# Mutations in a minibinder against a bacterial HD/PDEase domain protein

An arginine on one helix of the target, a bacterial HD/PDEase domain-containing protein, lies where both helices of a 71-residue minibinder converge. The structures and outcomes described here are all computed, and none has been measured experimentally.

Target sequence: MKQADMIVLKEMHLAPYIQLATALIGQRRHSGGNMFRHQIDTMAVLLDYGYIDSILLKASVVHDLFEDMPGFDRSKVLEIDDESDEVYKLILEVTKRPVESKPEFLTRIREYGSERALILKSADRISNMISLGYVTDLSFIKRYTDETEAYLFPIAARANPAMHHELVDLVTTRRSFMNRCAEI

Starting binder: SEEEIFERLRRRRERVVPIILIVLPAEYKALGYSKEEQEREIKQMKRDLAEAFADDEEEEERFRRRLRRRR

Folding the sequences together gives this model.
């Protein structure tokens, strides 16, 4: 991380968004692991690709609150700072609506997503594809890997070719694992 | 390779944790937290991060055991 990047990060006011992620969602998981971990991992992917964009980073740490916390007061995001309206809008772009199927949701992002939405969804998927290493349900791994190829490869290719390459590598690795399991 | 994937995850986390711990004190100070309150909140964040990532280490060892049995 460059020193100039650290100066910019200190001035972004990320802390209220990070605090919101910890105060509201840290208690949801009872089976090991937690939602906060995934938010932080998503931001870590963005930083690793050199994204020092305040709206993107703010949205990344809270992006699953709307979808995964029933009863979360969404207006709490709107109250944080002068960028909060843009952060709120970005979170909505990457949140599945109740009336959408998963394919409809991902197609909406592919067809209509902002540049930030394409980048954020790609980073989100990289984090989740890495987390598949902890999942024991092989049919879920297969479905999620197939979904990533069908819907996230076009999104990532437009967002950032390097992120697309990482997703291809992840898909290849998960399929290699599945093939080894089938050879029994 | 699966080992390369986990190493990449570890490197990303080693980078992001210090960033979080740098940005939080400035915000607490701006919100008017006393130094004692700032220290308490930062200590809590360190524990939350350590706990969250420790679950991964246990899950990773279970995954490695599964791979050994499947060879």
């Amino acid at each position: 991380m460059k020193q100039a990047d650290m100066i910019v990060l200190k001035e972004m006011h990320l802390a209220p968004y990070i605090q919101l992620a910890t105060a509201l969602i840290g208690q949801r998981r009872h089976s090991g692991g937690n939602m906060f971990r995934h938010q932080i991992d998503t931001m870590a992917v963005l930083l690793d690709y050199g994204y020092i964009d305040s709206i993107l980073l703010k949205a990344s740490v809270v992006h699953d609150l709307f979808e995964d916390m029933p009863g979360f007061d969404r207006s709490k995001v709107l109250e944080i700072d002068d960028e909060s309206d843009e952060v709120y809008k970005l979170i909505l772009e990457v949140t599945k609506r109740p009336v959408e199927s998963k394919p409809e949701f991902l197609t909406r992002i592919r067809e209509y997503g902002s540049e930030r939405a394409l980048i954020l969804k790609s980073a989100d998927r990289i984090s989740n594809m890495i987390s598949l290493g902890y999942v024991t349900d092989l049919s879920f791994i297969k479905r999620y890997t197939d979904e990533t190829e069908a819907y996230l490869f076009p999104i990532a290719a437009r967002a950032n070719p390097a992120m697309h390459h990482e997703l291809v590598d992840l898909v290849t690795t998960r399929r290699s694992f599945m093939n080894r399991c089938a050879e029994i | 390779s699966e080992e390369e994937i986990f190493e990449r995850l570890r490197r990303r986390r080693e980078r992001v944790v210090p960033i979080i711990l740098i940005v939080l004190p400035a915000e607490y100070k701006a919100l008017g937290y006393s130094k004692e309150e700032q220290e308490r909140e930062i200590k809590q964040m360190k524990r939350d991060l350590a706990e969250a990532f420790a679950d991964d280490e246990e899950e990773e060892e279970r995954f490695r055991r599964r791979l050994r049995r499947r060879r």

That arginine, Arg37, forms salt bridges with Asp56 and Glu59 of the binder's second helix. The binder's first helix crosses hydrophobic target residues such as Ile40 and Ile130, while its arginines pair with the target's Asp41, Asp48, Glu166 and Asp169. Each mutant is made from the running best, initially the starting binder, and compared with it.

## E60F

Glu60, in the binder's second helix, rests against the target's Tyr134. The E60F mutant is predicted to associate about as readily as the running best, which stays unchanged. Phe60 also packs against Tyr134, so an aromatic ring seems to offer little that the glutamate does not.

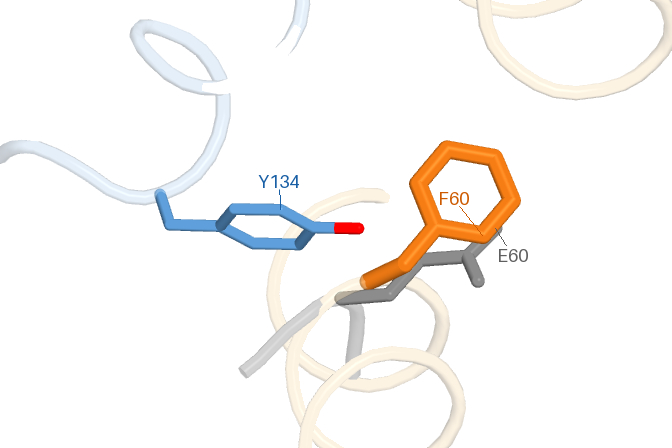
E60F beside the target's Tyr134, with the old side chain in gray, the new one in orange and target residues in blue. These views use one predicted model apiece and draw its polar contacts as dashes; a bond that most other predictions lack is treated as absent in the text.

## R12Y

Arg12, in the binder's first helix, lies against the target's Val45 and forms salt bridges with its Asp48 and Glu166. Introduced into the running best, R12Y produces a large loss in predicted binding. Tyr12 extends its packing to the target's Ala44 and Ile130 and hydrogen-bonds to Glu166, but this apparently cannot replace a positive charge between carboxylates.

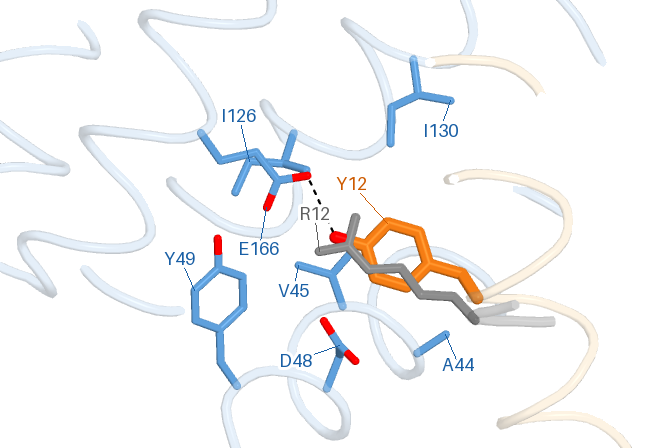
R12Y among the target's Ala44, Val45, Asp48, Ile130 and Glu166.

## R71S

Arg71, the binder's last residue, sits in a loop and has no stable contact with the target. The R71S change helps predicted binding, and the mutant becomes the running best. Ser71 makes no lasting contact either. Far away, the binder's Val23, Ala26 and Glu27 settle against the target's Lys10, but the contacts do not explain how the mutation helps.

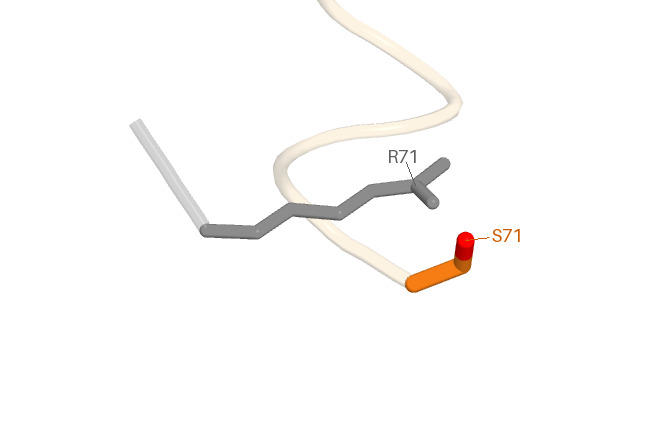
R71S, with the old binder superimposed on the new pose and no target residue near enough to draw.

## E2S

Glu2, at the start of the binder's first helix, only grazes the target's Thr173, Arg174 and Phe177. The E2S mutant is expected to associate less readily than the running best. Ser2 still brushes Thr173 and Arg174. The cause is unclear, although glutamate may help by offering negative charge near the target's Arg174 and Arg180.

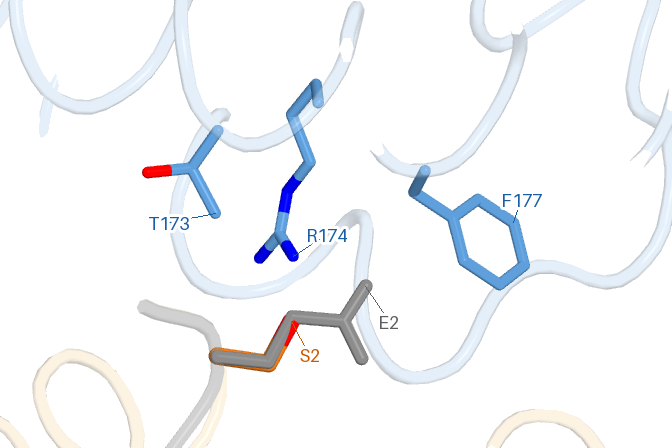
E2S near the target's Thr173, Arg174 and Phe177.

## R12Y repeated

In the binder carrying Ser71, Arg12 still pairs with the target's Asp48 and Glu166. Introduced into this running best, R12Y again produces a large loss in modelled binding. Tyr12 packs against the target's Ala44, Val45 and Ile130, now without the hydrogen bond, and the neighbouring binder Arg13 loses its salt bridge to the target's Asp41. Both backgrounds suggest that charge matters more here than added packing.

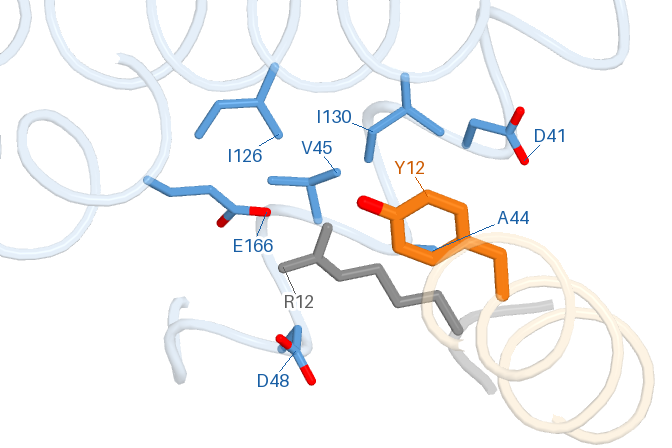
R12Y with the target's Asp41, Ala44, Val45, Asp48, Ile130 and Glu166.

## D48N

The binder's own Asp48, in its second helix, packs against the target's Ile25. The D48N change is roughly neutral for predicted binding and is not kept. Asn48 only skims the target's Thr22, Ile25 and Phe36. The aspartate has no salt bridge to the target to lose, which may be why a similarly sized amide is tolerated.

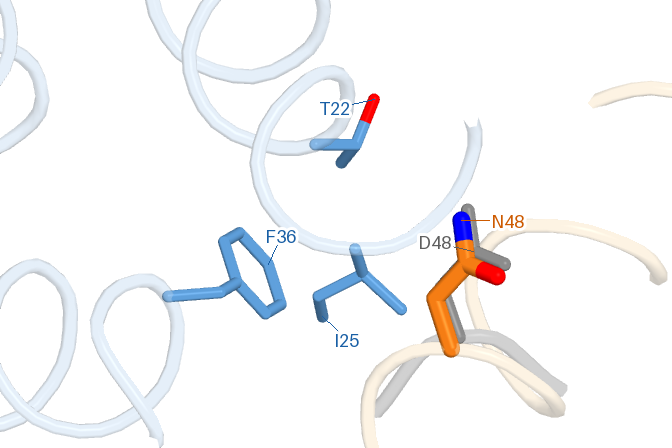
D48N near the target's Thr22, Ile25 and Phe36.

## A52Y

Ala52, in the binder's second helix, sits against the target's Phe36 and Arg37. The A52Y mutant is predicted to associate far less readily than the running best. Tyr52 touches the target's Arg37 and Ile40 and hydrogen-bonds to its Asp41, but leaves Phe36. The ring is probably too bulky for a place where the helix approaches the target closely.

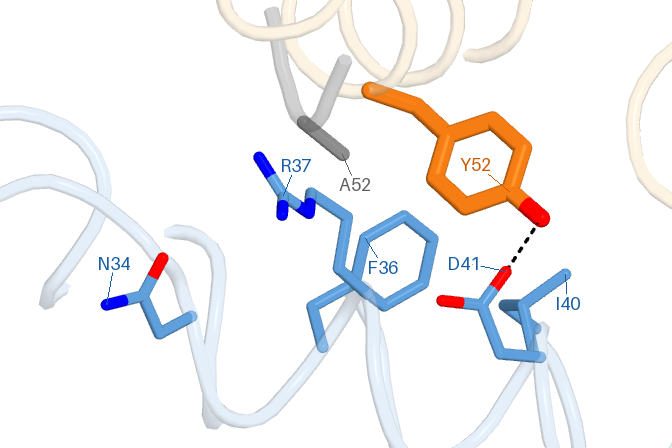
A52Y beside the target's Phe36, Arg37, Ile40 and Asp41.

## R13E

Arg13, in the binder's first helix, forms a salt bridge with the target's Asp41 while lying against the like-charged Arg37. Introduced into the running best, R13E produces a large loss in computed binding. Glu13 reverses the arrangement, pairing with Arg37 but placing negative charge beside Asp41. Since the binder's Asp56 already partners Arg37, satisfying Asp41 is probably the more valuable role.

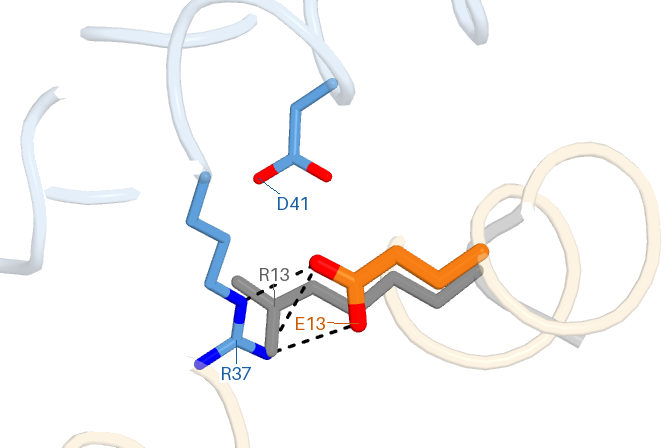
R13E with the target's Arg37 and Asp41.

## A52L

The A52L mutation puts a larger aliphatic side chain where the binder's alanine meets the target's Phe36 and Arg37. The change badly hurts predicted binding. Leu52 keeps the contact with Phe36 but loses Arg37, and packing shifts along the binder's first helix. As with tyrosine, the extra bulk may disturb how the binder sits.

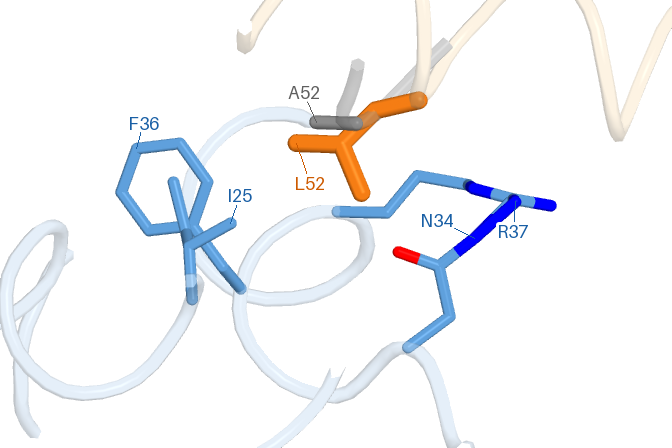
A52L near the target's Ile25, Asn34, Phe36 and Arg37.

## A52V

Valine is a shorter, branched replacement for the binder's Ala52 at the same Phe36 and Arg37 surface of the target. The A52V mutant is expected to associate less readily than the running best, though the loss is smaller than with tyrosine or leucine. Val52 packs against the target's Asn34 and Arg37 and makes a backbone hydrogen bond to Arg37, but leaves Phe36. Its shorter reach may limit the crowding.

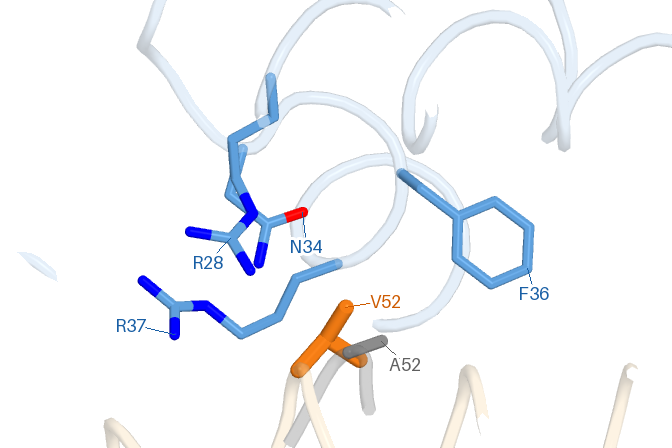
A52V among the target's Arg28, Asn34, Phe36 and Arg37.

## R8Y

Arg8, in the binder's first helix, forms salt bridges with the target's Glu166 and Asp169. Introduced into the running best, R8Y produces a large loss in predicted binding. The mutant has no reliably modelled pose, so its contacts cannot be described. Removing a positive charge from this acidic patch is a plausible cause.

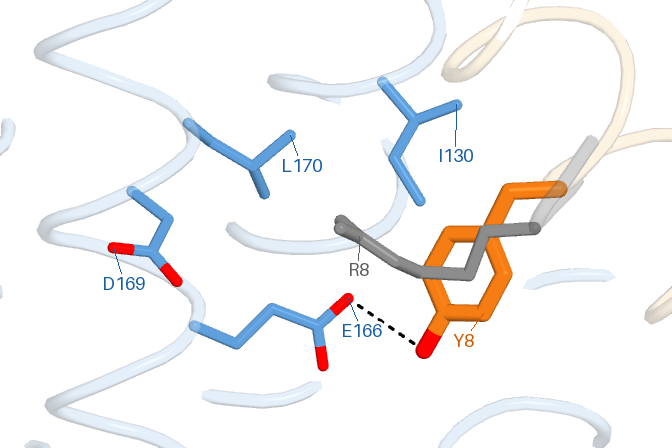
R8Y with the target's Ile130, Glu166, Asp169 and Leu170.

## D56N

Asp56, in the binder's second helix, lies against the target's Arg37 and forms a salt bridge with it. The D56N change is about neutral for computed binding, leaving the running best as it is. Asn56 stays against Arg37 and hydrogen-bonds to the target's Tyr134. That bond may offset the lost charge pair, which does not appear essential.

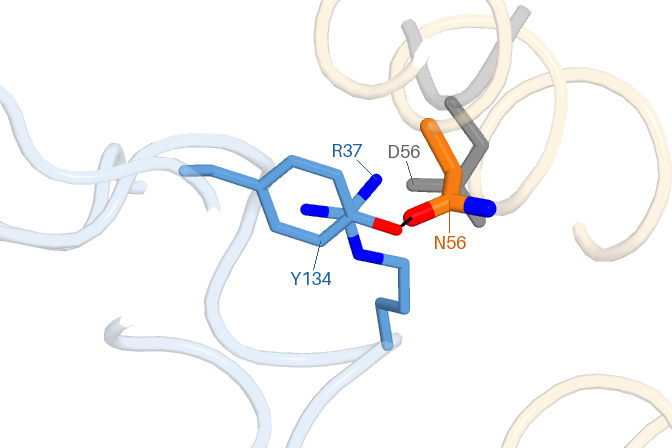
D56N beside the target's Arg37 and Tyr134.

## A52N

The A52N mutation brings a polar amide to the spot where the binder's alanine touches the target's Phe36 and Arg37. This mutant is predicted to associate far less readily than the running best. Asn52 hydrogen-bonds to the target's Asn34 and, through the backbone, to Arg37, yet gives up its side-chain packing against Phe36 and Arg37. Aromatic, aliphatic and polar replacements all fall short of alanine, which points to limited room.

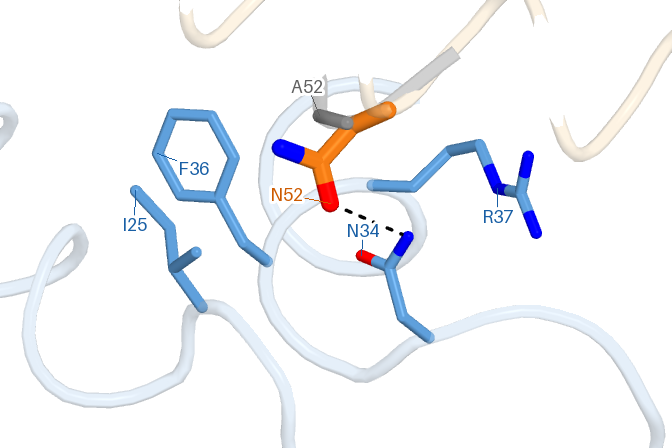
A52N near the target's Ile25, Asn34, Phe36 and Arg37.

## E59V

Glu59, in the binder's second helix, pairs with the target's Arg37 and packs against its Tyr134. Introduced into the running best, E59V produces a loss in modelled binding. Val59 retains the Tyr134 contact but cannot form the salt bridge. The missing charge may be responsible, although valine is also less suited to a helix than glutamate.

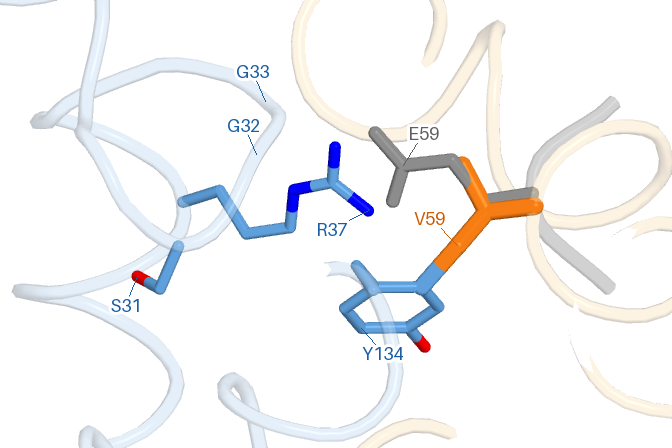
E59V with the target's Gly33, Arg37 and Tyr134.

## R13K

The R13K mutation preserves the positive charge of the binder's Arg13, which touches the target's Arg37 and pairs with its Asp41. The change hurts predicted binding, though less than R13E. Lys13 holds no steady contact with the target, and the binder's Glu59 loses its salt bridge to Arg37. Charge alone seems insufficient, and arginine's longer reach and flat guanidinium group probably matter too.

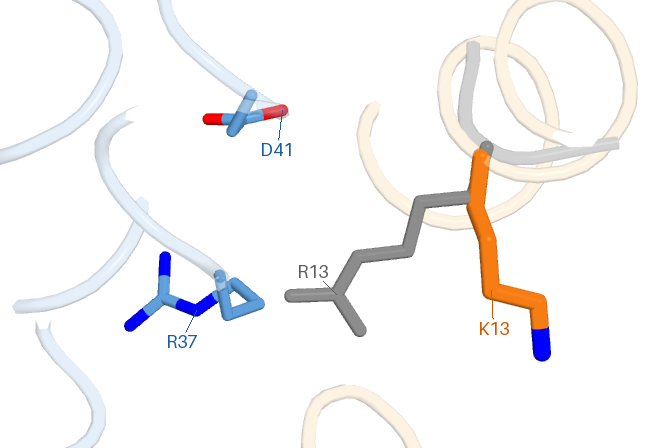
R13K beside the target's Arg37 and Asp41.

## E27Y

Glu27, late in the binder's first helix, touches the target's Lys10 and hydrogen-bonds to the backbone of its His13, Leu14 and Ala15. The E27Y mutant is predicted to associate more readily than the running best and takes its place. Tyr27 gives up those hydrogen bonds and packs against the target's Ala15 and Pro16, while the binder's Ile19 gains contact with the target's Leu9. Aromatic rings often pack well on proline, so this nonpolar patch may suit tyrosine better than a carboxylate.

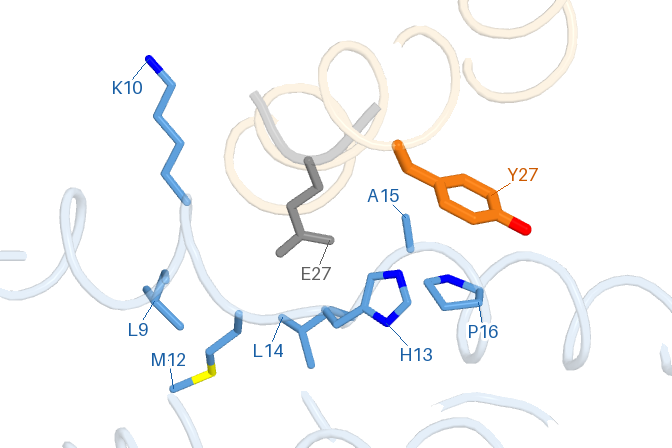
E27Y near the target's Lys10, His13, Leu14, Ala15 and Pro16.

## The resulting design

The best design overall carries E27Y+R71S. It is predicted to bind far better than the starting binder, and its interface is modelled with confidence.

Final binder: SEEEIFERLRRRRERVVPIILIVLPAYYKALGYSKEEQEREIKQMKRDLAEAFADDEEEEERFRRRLRRRS

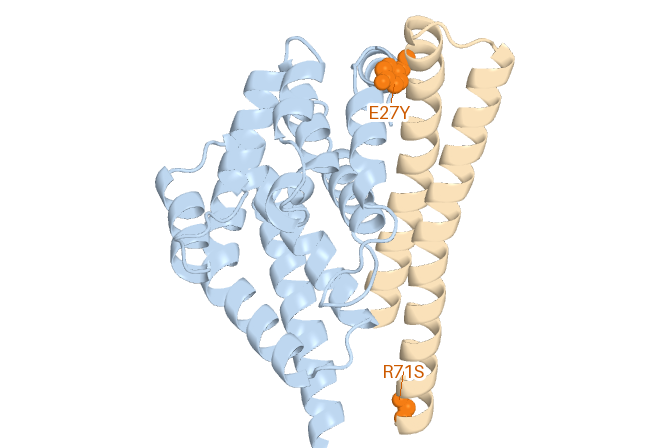
The whole final complex, with the target in pale blue, the binder in pale orange and the side chains that differ from the start as orange spheres.

## What the predictions favor

The predictions favor arginines along the binder's first helix, facing the target's acids: Arg8 at Glu166, Arg12 between Asp48 and Glu166, and Arg13 at Asp41. They disfavor tyrosine at binder positions 8 and 12, and glutamate or even lysine at 13. The binder's Ile5, Leu9, Val16, Ile19 and Ile20 supply hydrophobic packing, although none is varied here. At binder position 27, tyrosine is preferred to glutamate against the target's Ala15 and Pro16.

On the second helix, binder position 52 is best left as alanine beside the target's Arg37, since every larger residue tried lowers predicted binding. Glutamate is favored over valine at binder position 59, whereas 48 and 56 tolerate asparagine and 60 tolerates phenylalanine. At the binder's ends, Glu2 and Ser71 are preferred for reasons the contacts leave open. Above all, the predictions argue against trading the first helix's salt bridges for packing, or adding bulk at position 52.